Student: The target is the flagellar assembly factor FliW from Ruthenibacterium: MKYQTRDFGEVEIEQERILQFAAPILGYEKYQSYTLLYDKEAGPGLVWLQSLEDKNVCFILIDPAVLPMEYKPMIPQEDAEILGEGELLCLPIASIPQDLKRATVNLRSPIVVNIQTRKAMQVVLPKEFPTRLPLFKEEEEC

The starting binder is this nanobody: QVQLVESGGGLVQAGGSLRLSCAASGSTSKYRITGWYRQAPGKQRELVAAIDLIGDIEYADSVKGRFTLSRDNAKNTVYLQMNSLKPEDTAVYYCNVEARRDYWGQGTQVTVSS

Structure prediction before any mutation:
């Protein structure tokens, strides 16, 4: 089915690629259907969580494999039960301002996806997880 | 450090089948194996099959319907089932990981005789 997006134009999304949010993203409670989009010209590890209900609602998620530390938070049992049986993938949300050097990632409130059921939700983790971890270090180029 | 190990290559007659596997040693979920590329002598390395974060698979048109990519997340292993092999499938096959595009395995040779 075809959908309009602000940043990717018109996209055709198969039903199997649709993520259904079993609990909404904070502040975006009326949106439940999303998909993941990828831009190969952007750096590795950036993933766009695009609303299929509003072309202007899109979040940038970070593949935890590109983080400088291991990011495998324990998901509360009740949240995991809502997502169903399957493998859970934790994708933290990035905040990317005009000055990319100031980009941060929120490790406390990741998007959690069950890759088998295609259900998703935002999960709130303990307060020890940072909400504004710098995404980019100062680069040294030789 | 992640090491990628490709296996399952060999010599096979046209119309035959092979199953390739790729595993990351010393790692489970840190680096996701994203799929397979191949390179024939004198040609550029090309995508064969890739799997994204949530398990959706892209195939090169030349292999679609003949090759099947699958992933065993518990073992962090990716497989490429190659059916109806043709001489033009002859190449060194490499696997790759999403977060470290400079990480390639050693490759496994696939040779398809006519």

Where do they meet?

Tutor: Both the complexes and the outcomes are computed, not measured. Numbering runs sequentially along each chain, not by an antibody scheme. In the binder's CDR2, D52 rests on target Y38, L53 on target D63, and I54 on target L36, I115 and R118, while D56 forms salt bridges with target R17 and R118. R32 in CDR1 pairs with target D63. In CDR3, E98 lies near that same acid and A99 touches target A65.

Student: What does the step I54V/R101I do?

Tutor: It comes out behind the start in the prediction. Binder I54 had side-chain packing and a backbone hydrogen bond to target R118, while R101 in CDR3 had no stable partner. The smaller valine may fill the space less well, but the variant cannot be placed reliably, and either mutation could be responsible.

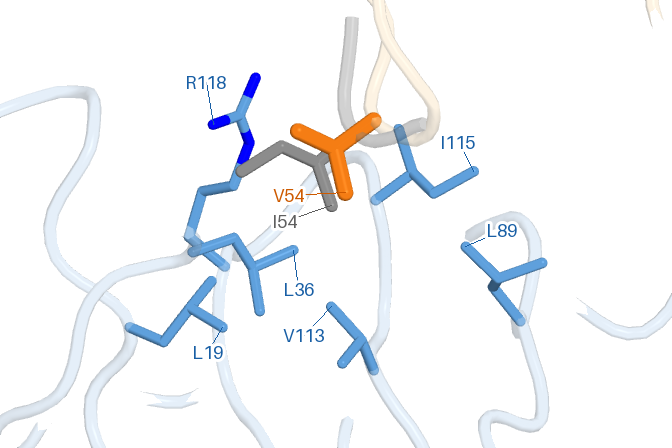
I54V, with the old side chain gray, the new one orange, and target residues including L36, I115 and R118 blue. Throughout, dashed lines are the polar contacts of just the one model drawn; only those that persist from model to model count as bonds in the text.

Student: And I54N alone?

Tutor: That also falls behind, with no dependable pose. Asparagine is close to isoleucine in size but polar, so it probably suits the greasy surface of target L36 and I115 poorly.

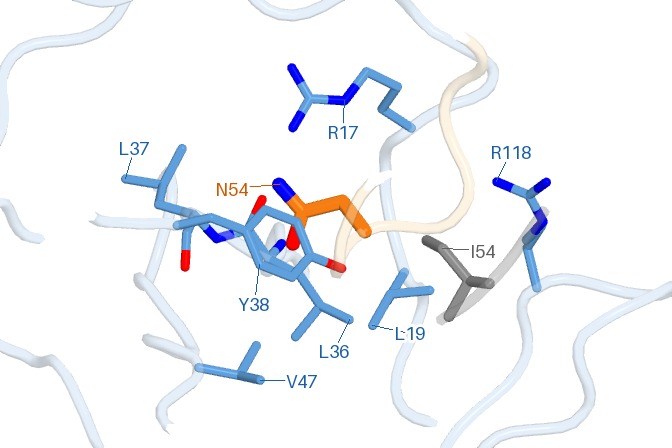
I54N laid onto the earlier pose, near target L19, L36 and R118.

Student: What about L53K?

Tutor: The prediction puts it behind. Binder L53 lay against target D63, so lysine might seem a natural partner for that acid. The modelled placement is too uncertain to show whether they pair.

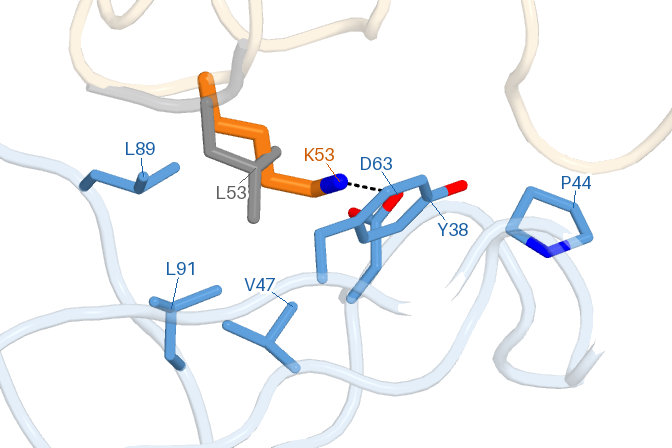
L53K with target Y38, V47 and D63.

Student: How does I54F/A99S fare?

Tutor: It trails the start and has no clear pose. Phenylalanine may be too bulky beside target L36 and I115, and serine adds polarity where alanine touched target A65. Their effects cannot be separated.

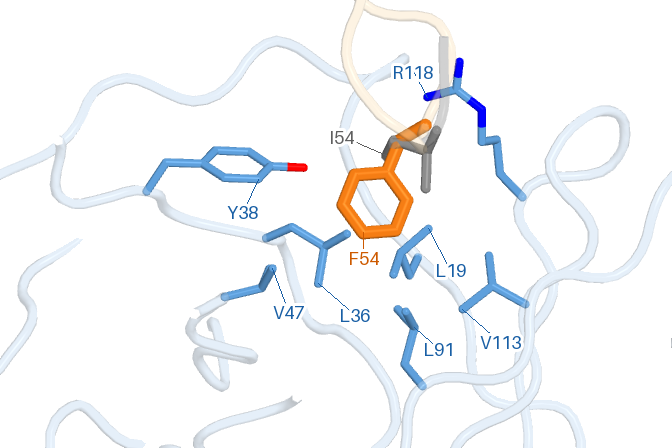
I54F laid onto the earlier pose, among target L36, V113 and R118.

Student: What happens with D56F?

Tutor: It comes out ahead in the prediction and becomes the running best. The salt bridges to target R17 and R118 give way to a ring lying against target E14, E16 and R17, and binder A99 loses its packing on target A65. Long charged side chains have hydrocarbon stems, which plausibly offer the ring a useful surface.

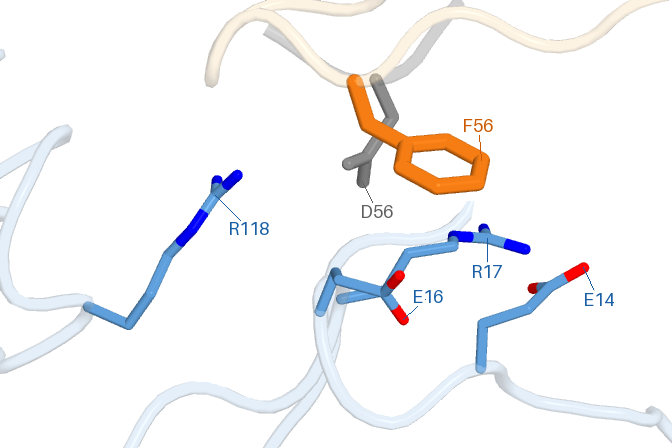
D56F beside target E14, E16, R17 and R118.

Student: With F56 kept, what about D52N/R101Q?

Tutor: The pair lands behind the running best. Binder D52 touched and hydrogen-bonded to target Y38, whereas R101 only grazed target P44. A neutral amide may accept that bond less well, though there is no trustworthy pose to check.

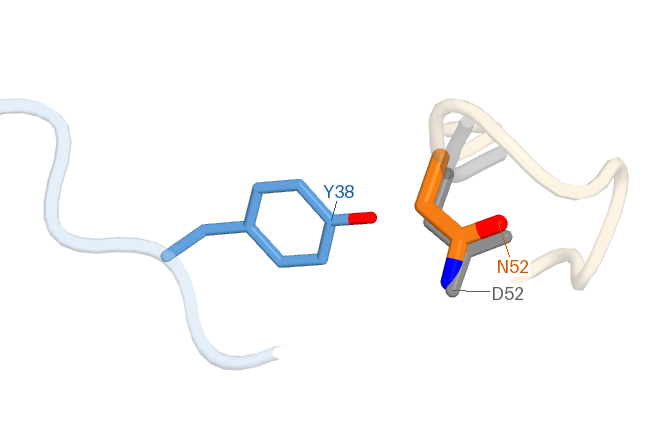
D52N next to target Y38.

Student: And D52T/N96H?

Tutor: That comes out far behind, with its placement unresolved. Threonine may not reproduce the aspartate's bond to target Y38. N96 in CDR3 had no consistent contact, but the larger histidine could also contribute.

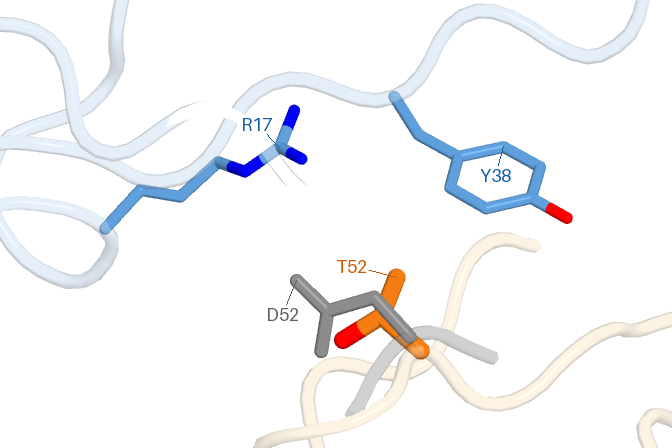
D52T with target R17 and Y38.

Student: What does Y31N/I54L do?

Tutor: It moves ahead in the prediction, and both mutations carry forward. Neither residue at CDR1 position 31 holds a steady contact. Binder L54 still touches target L36 but lacks isoleucine's contacts with target R118. The binder shifts: its S27 hydrogen-bonds to target E70, and its S29 meets target K72 and bonds backbone to backbone with target A65. Binder D52 loses its bond to target Y38. The gain may lie in this rearrangement, and neither mutation can take the credit alone.

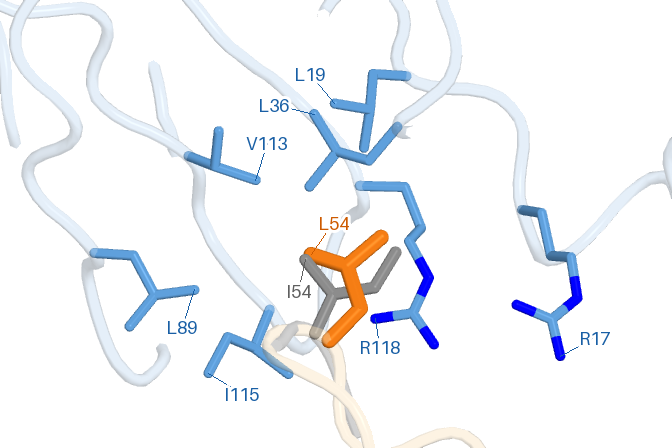
I54L among target L19, L36, I115 and R118.

Student: How about I33K?

Tutor: It drops behind. This CDR1 position had no regular partner, and lysine now reaches target Y38. The pose moves, linking binder N31 to target E87 and binder E98 to target K40, but undoing the contacts of binder S27 and S29. That exchange does not clearly explain the loss.

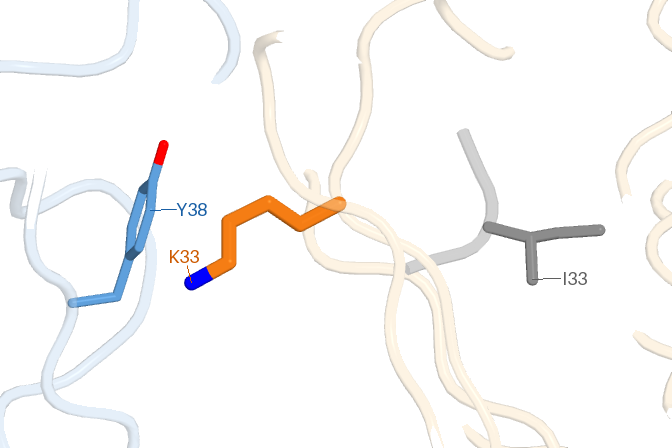
I33K near target Y38, with the old binder laid onto the new pose.

Student: What comes of L53D/A99S?

Tutor: The prediction places it far behind, without a settled pose. In the running best, binder L53 sits on target V47, L89 and L91, while A99 just brushes target A65 and V66. Putting an acid on that hydrophobic patch, near target D63, is probably costly, although serine may share the blame.

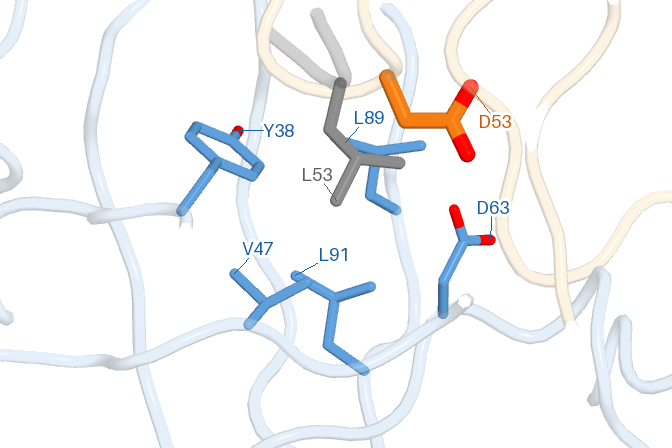
L53D laid onto the earlier pose, with target V47, D63, L89 and L91.

Student: And L53K/L54I?

Tutor: It too finishes far behind. Binder K53 forms a salt bridge with target D63 and touches Y38 and V47, but leaves target L89 and L91. Binder I54 trades target L36 for packing and a backbone bond with R118. As the pose shifts, binder F56 gains target E14, and binder S27 and S29 lose their contacts. The salt bridge apparently cannot repay the combined losses.

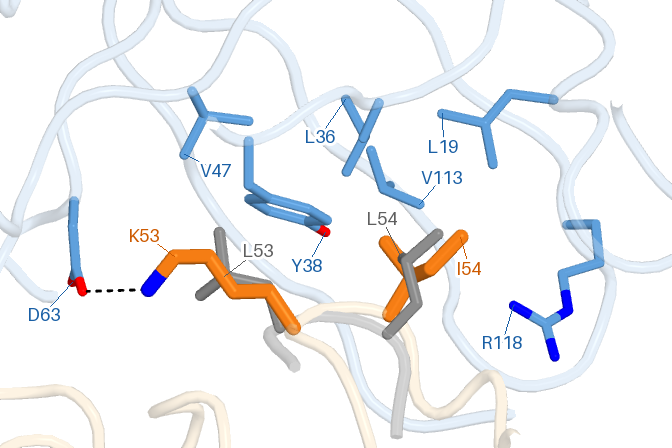
L53K/L54I with target L36, Y38, V47, D63 and R118.

Student: What does S29T do?

Tutor: It comes out ahead and joins the running best. Serine contacted target A65 and K72, yet threonine has no lasting partner. The binder resettles, with its N31 bonding to target E87, its R32 on target A65 and its I33 on target Y38. Links from binder S27, K30 and D52 to target E70, L67 and R17, respectively, disappear. The branched threonine may reshape CDR1, but I33K caused some of the same changes, so contacts alone do not explain the gain.

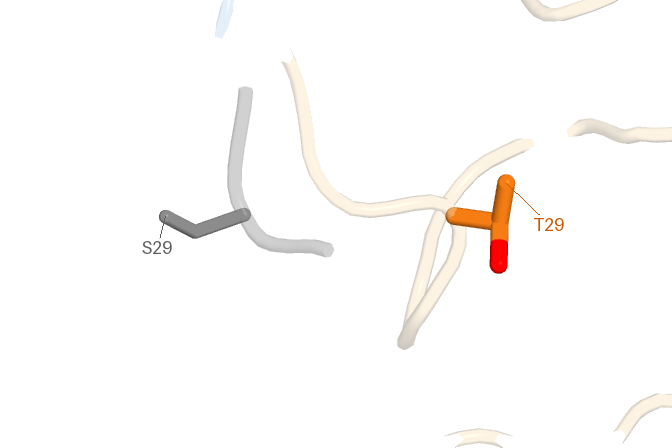
S29T, with the old binder laid onto the new pose and no target residue near enough to draw.

Student: What about E98L?

Tutor: It falls far behind in the prediction. Binder E98 formed a salt bridge with target K40 and touched P44. Leucine keeps target P44 and adds D63, A65 and V66, but cannot pair with a charge. Elsewhere, binder N31, R32 and I33 lose their recent gains, while K30, D52 and L53 pick up contacts. The charge pair seems worth more here than extra packing.

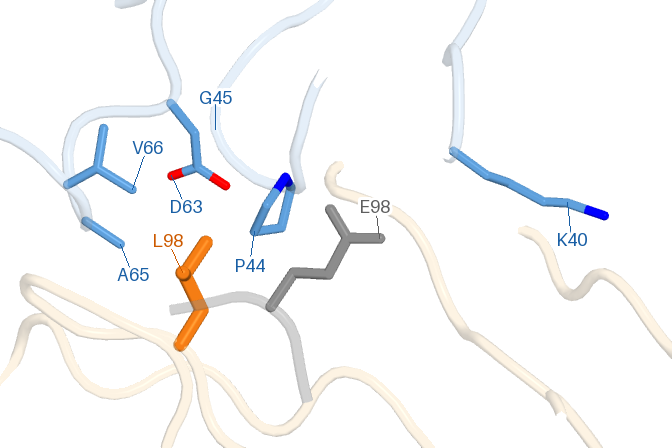
E98L among target K40, P44, D63, A65 and V66.

Student: And A99D?

Tutor: It comes out about level, so alanine stays. Either residue only skims target P44, A65 and V66, which may be why the charge is tolerated. Binder E98 gains packing on target K40, while binder R32 leaves target A65.

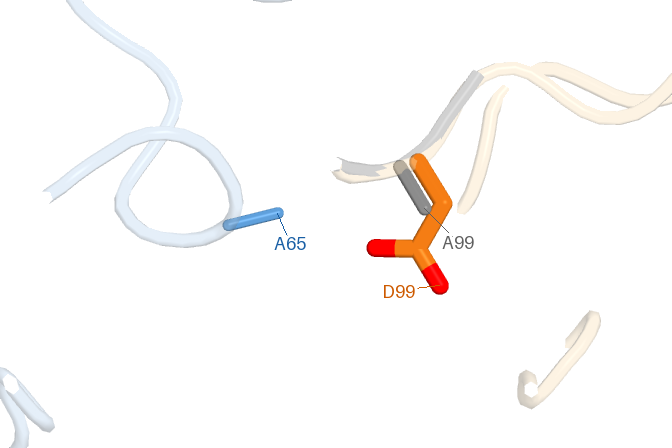
A99D beside target A65.

Student: How does L53F fare?

Tutor: It ends up behind. Binder L53 at this stage rests on target Y38 and makes a backbone hydrogen bond to it. Phenylalanine spreads across target Y38, V47, D63 and L89 but lacks that bond, suggesting that its bulk disturbs the loop's seating.

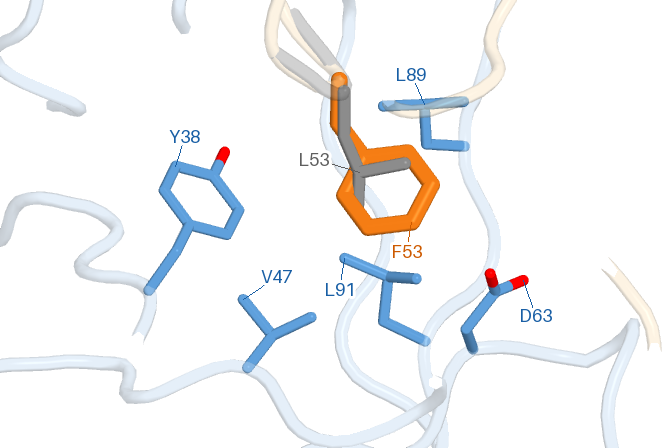
L53F with target Y38, V47, D63 and L89.

Student: Which design is best overall?

Tutor: The one carrying S29T/Y31N/I54L/D56F, which comes out far ahead of the start in the prediction and has a confidently modelled interface: QVQLVESGGGLVQAGGSLRLSCAASGSTTKNRITGWYRQAPGKQRELVAAIDLLGFIEYADSVKGRFTLSRDNAKNTVYLQMNSLKPEDTAVYYCNVEARRDYWGQGTQVTVSS

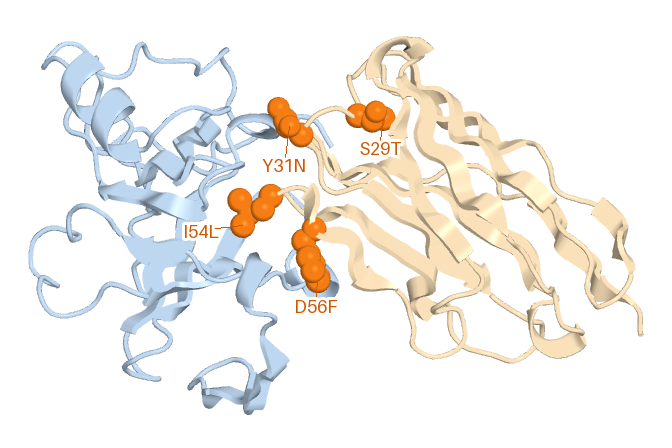
The final complex, with the target pale blue, the binder pale orange and side chains that differ from the start as orange spheres.

Student: So what does this target want from a binder?

Tutor: The predictions favor a largely hydrophobic CDR2 with closely fitted side chains. That means leucine at binder 53 against target Y38, leucine at binder 54 against target L19, L36 and R118, and phenylalanine at binder 56 on target R17. They also favor keeping binder D52 beside target Y38, although support for both D52 and L54 comes from paired mutations.

Around that core, they favor an acid at binder 98 facing target K40, which the binder's Y37, N96, D102 and W104 also contact. In CDR1, T29 seems to help indirectly, while N31 and R32 make polar links to target E87 and D63.

The predictions argue against a charged or aromatic residue at binder 53, asparagine at 54, and giving up the salt bridge at 98 for hydrophobic contact. Less certainly, they disfavor valine or phenylalanine at binder 54.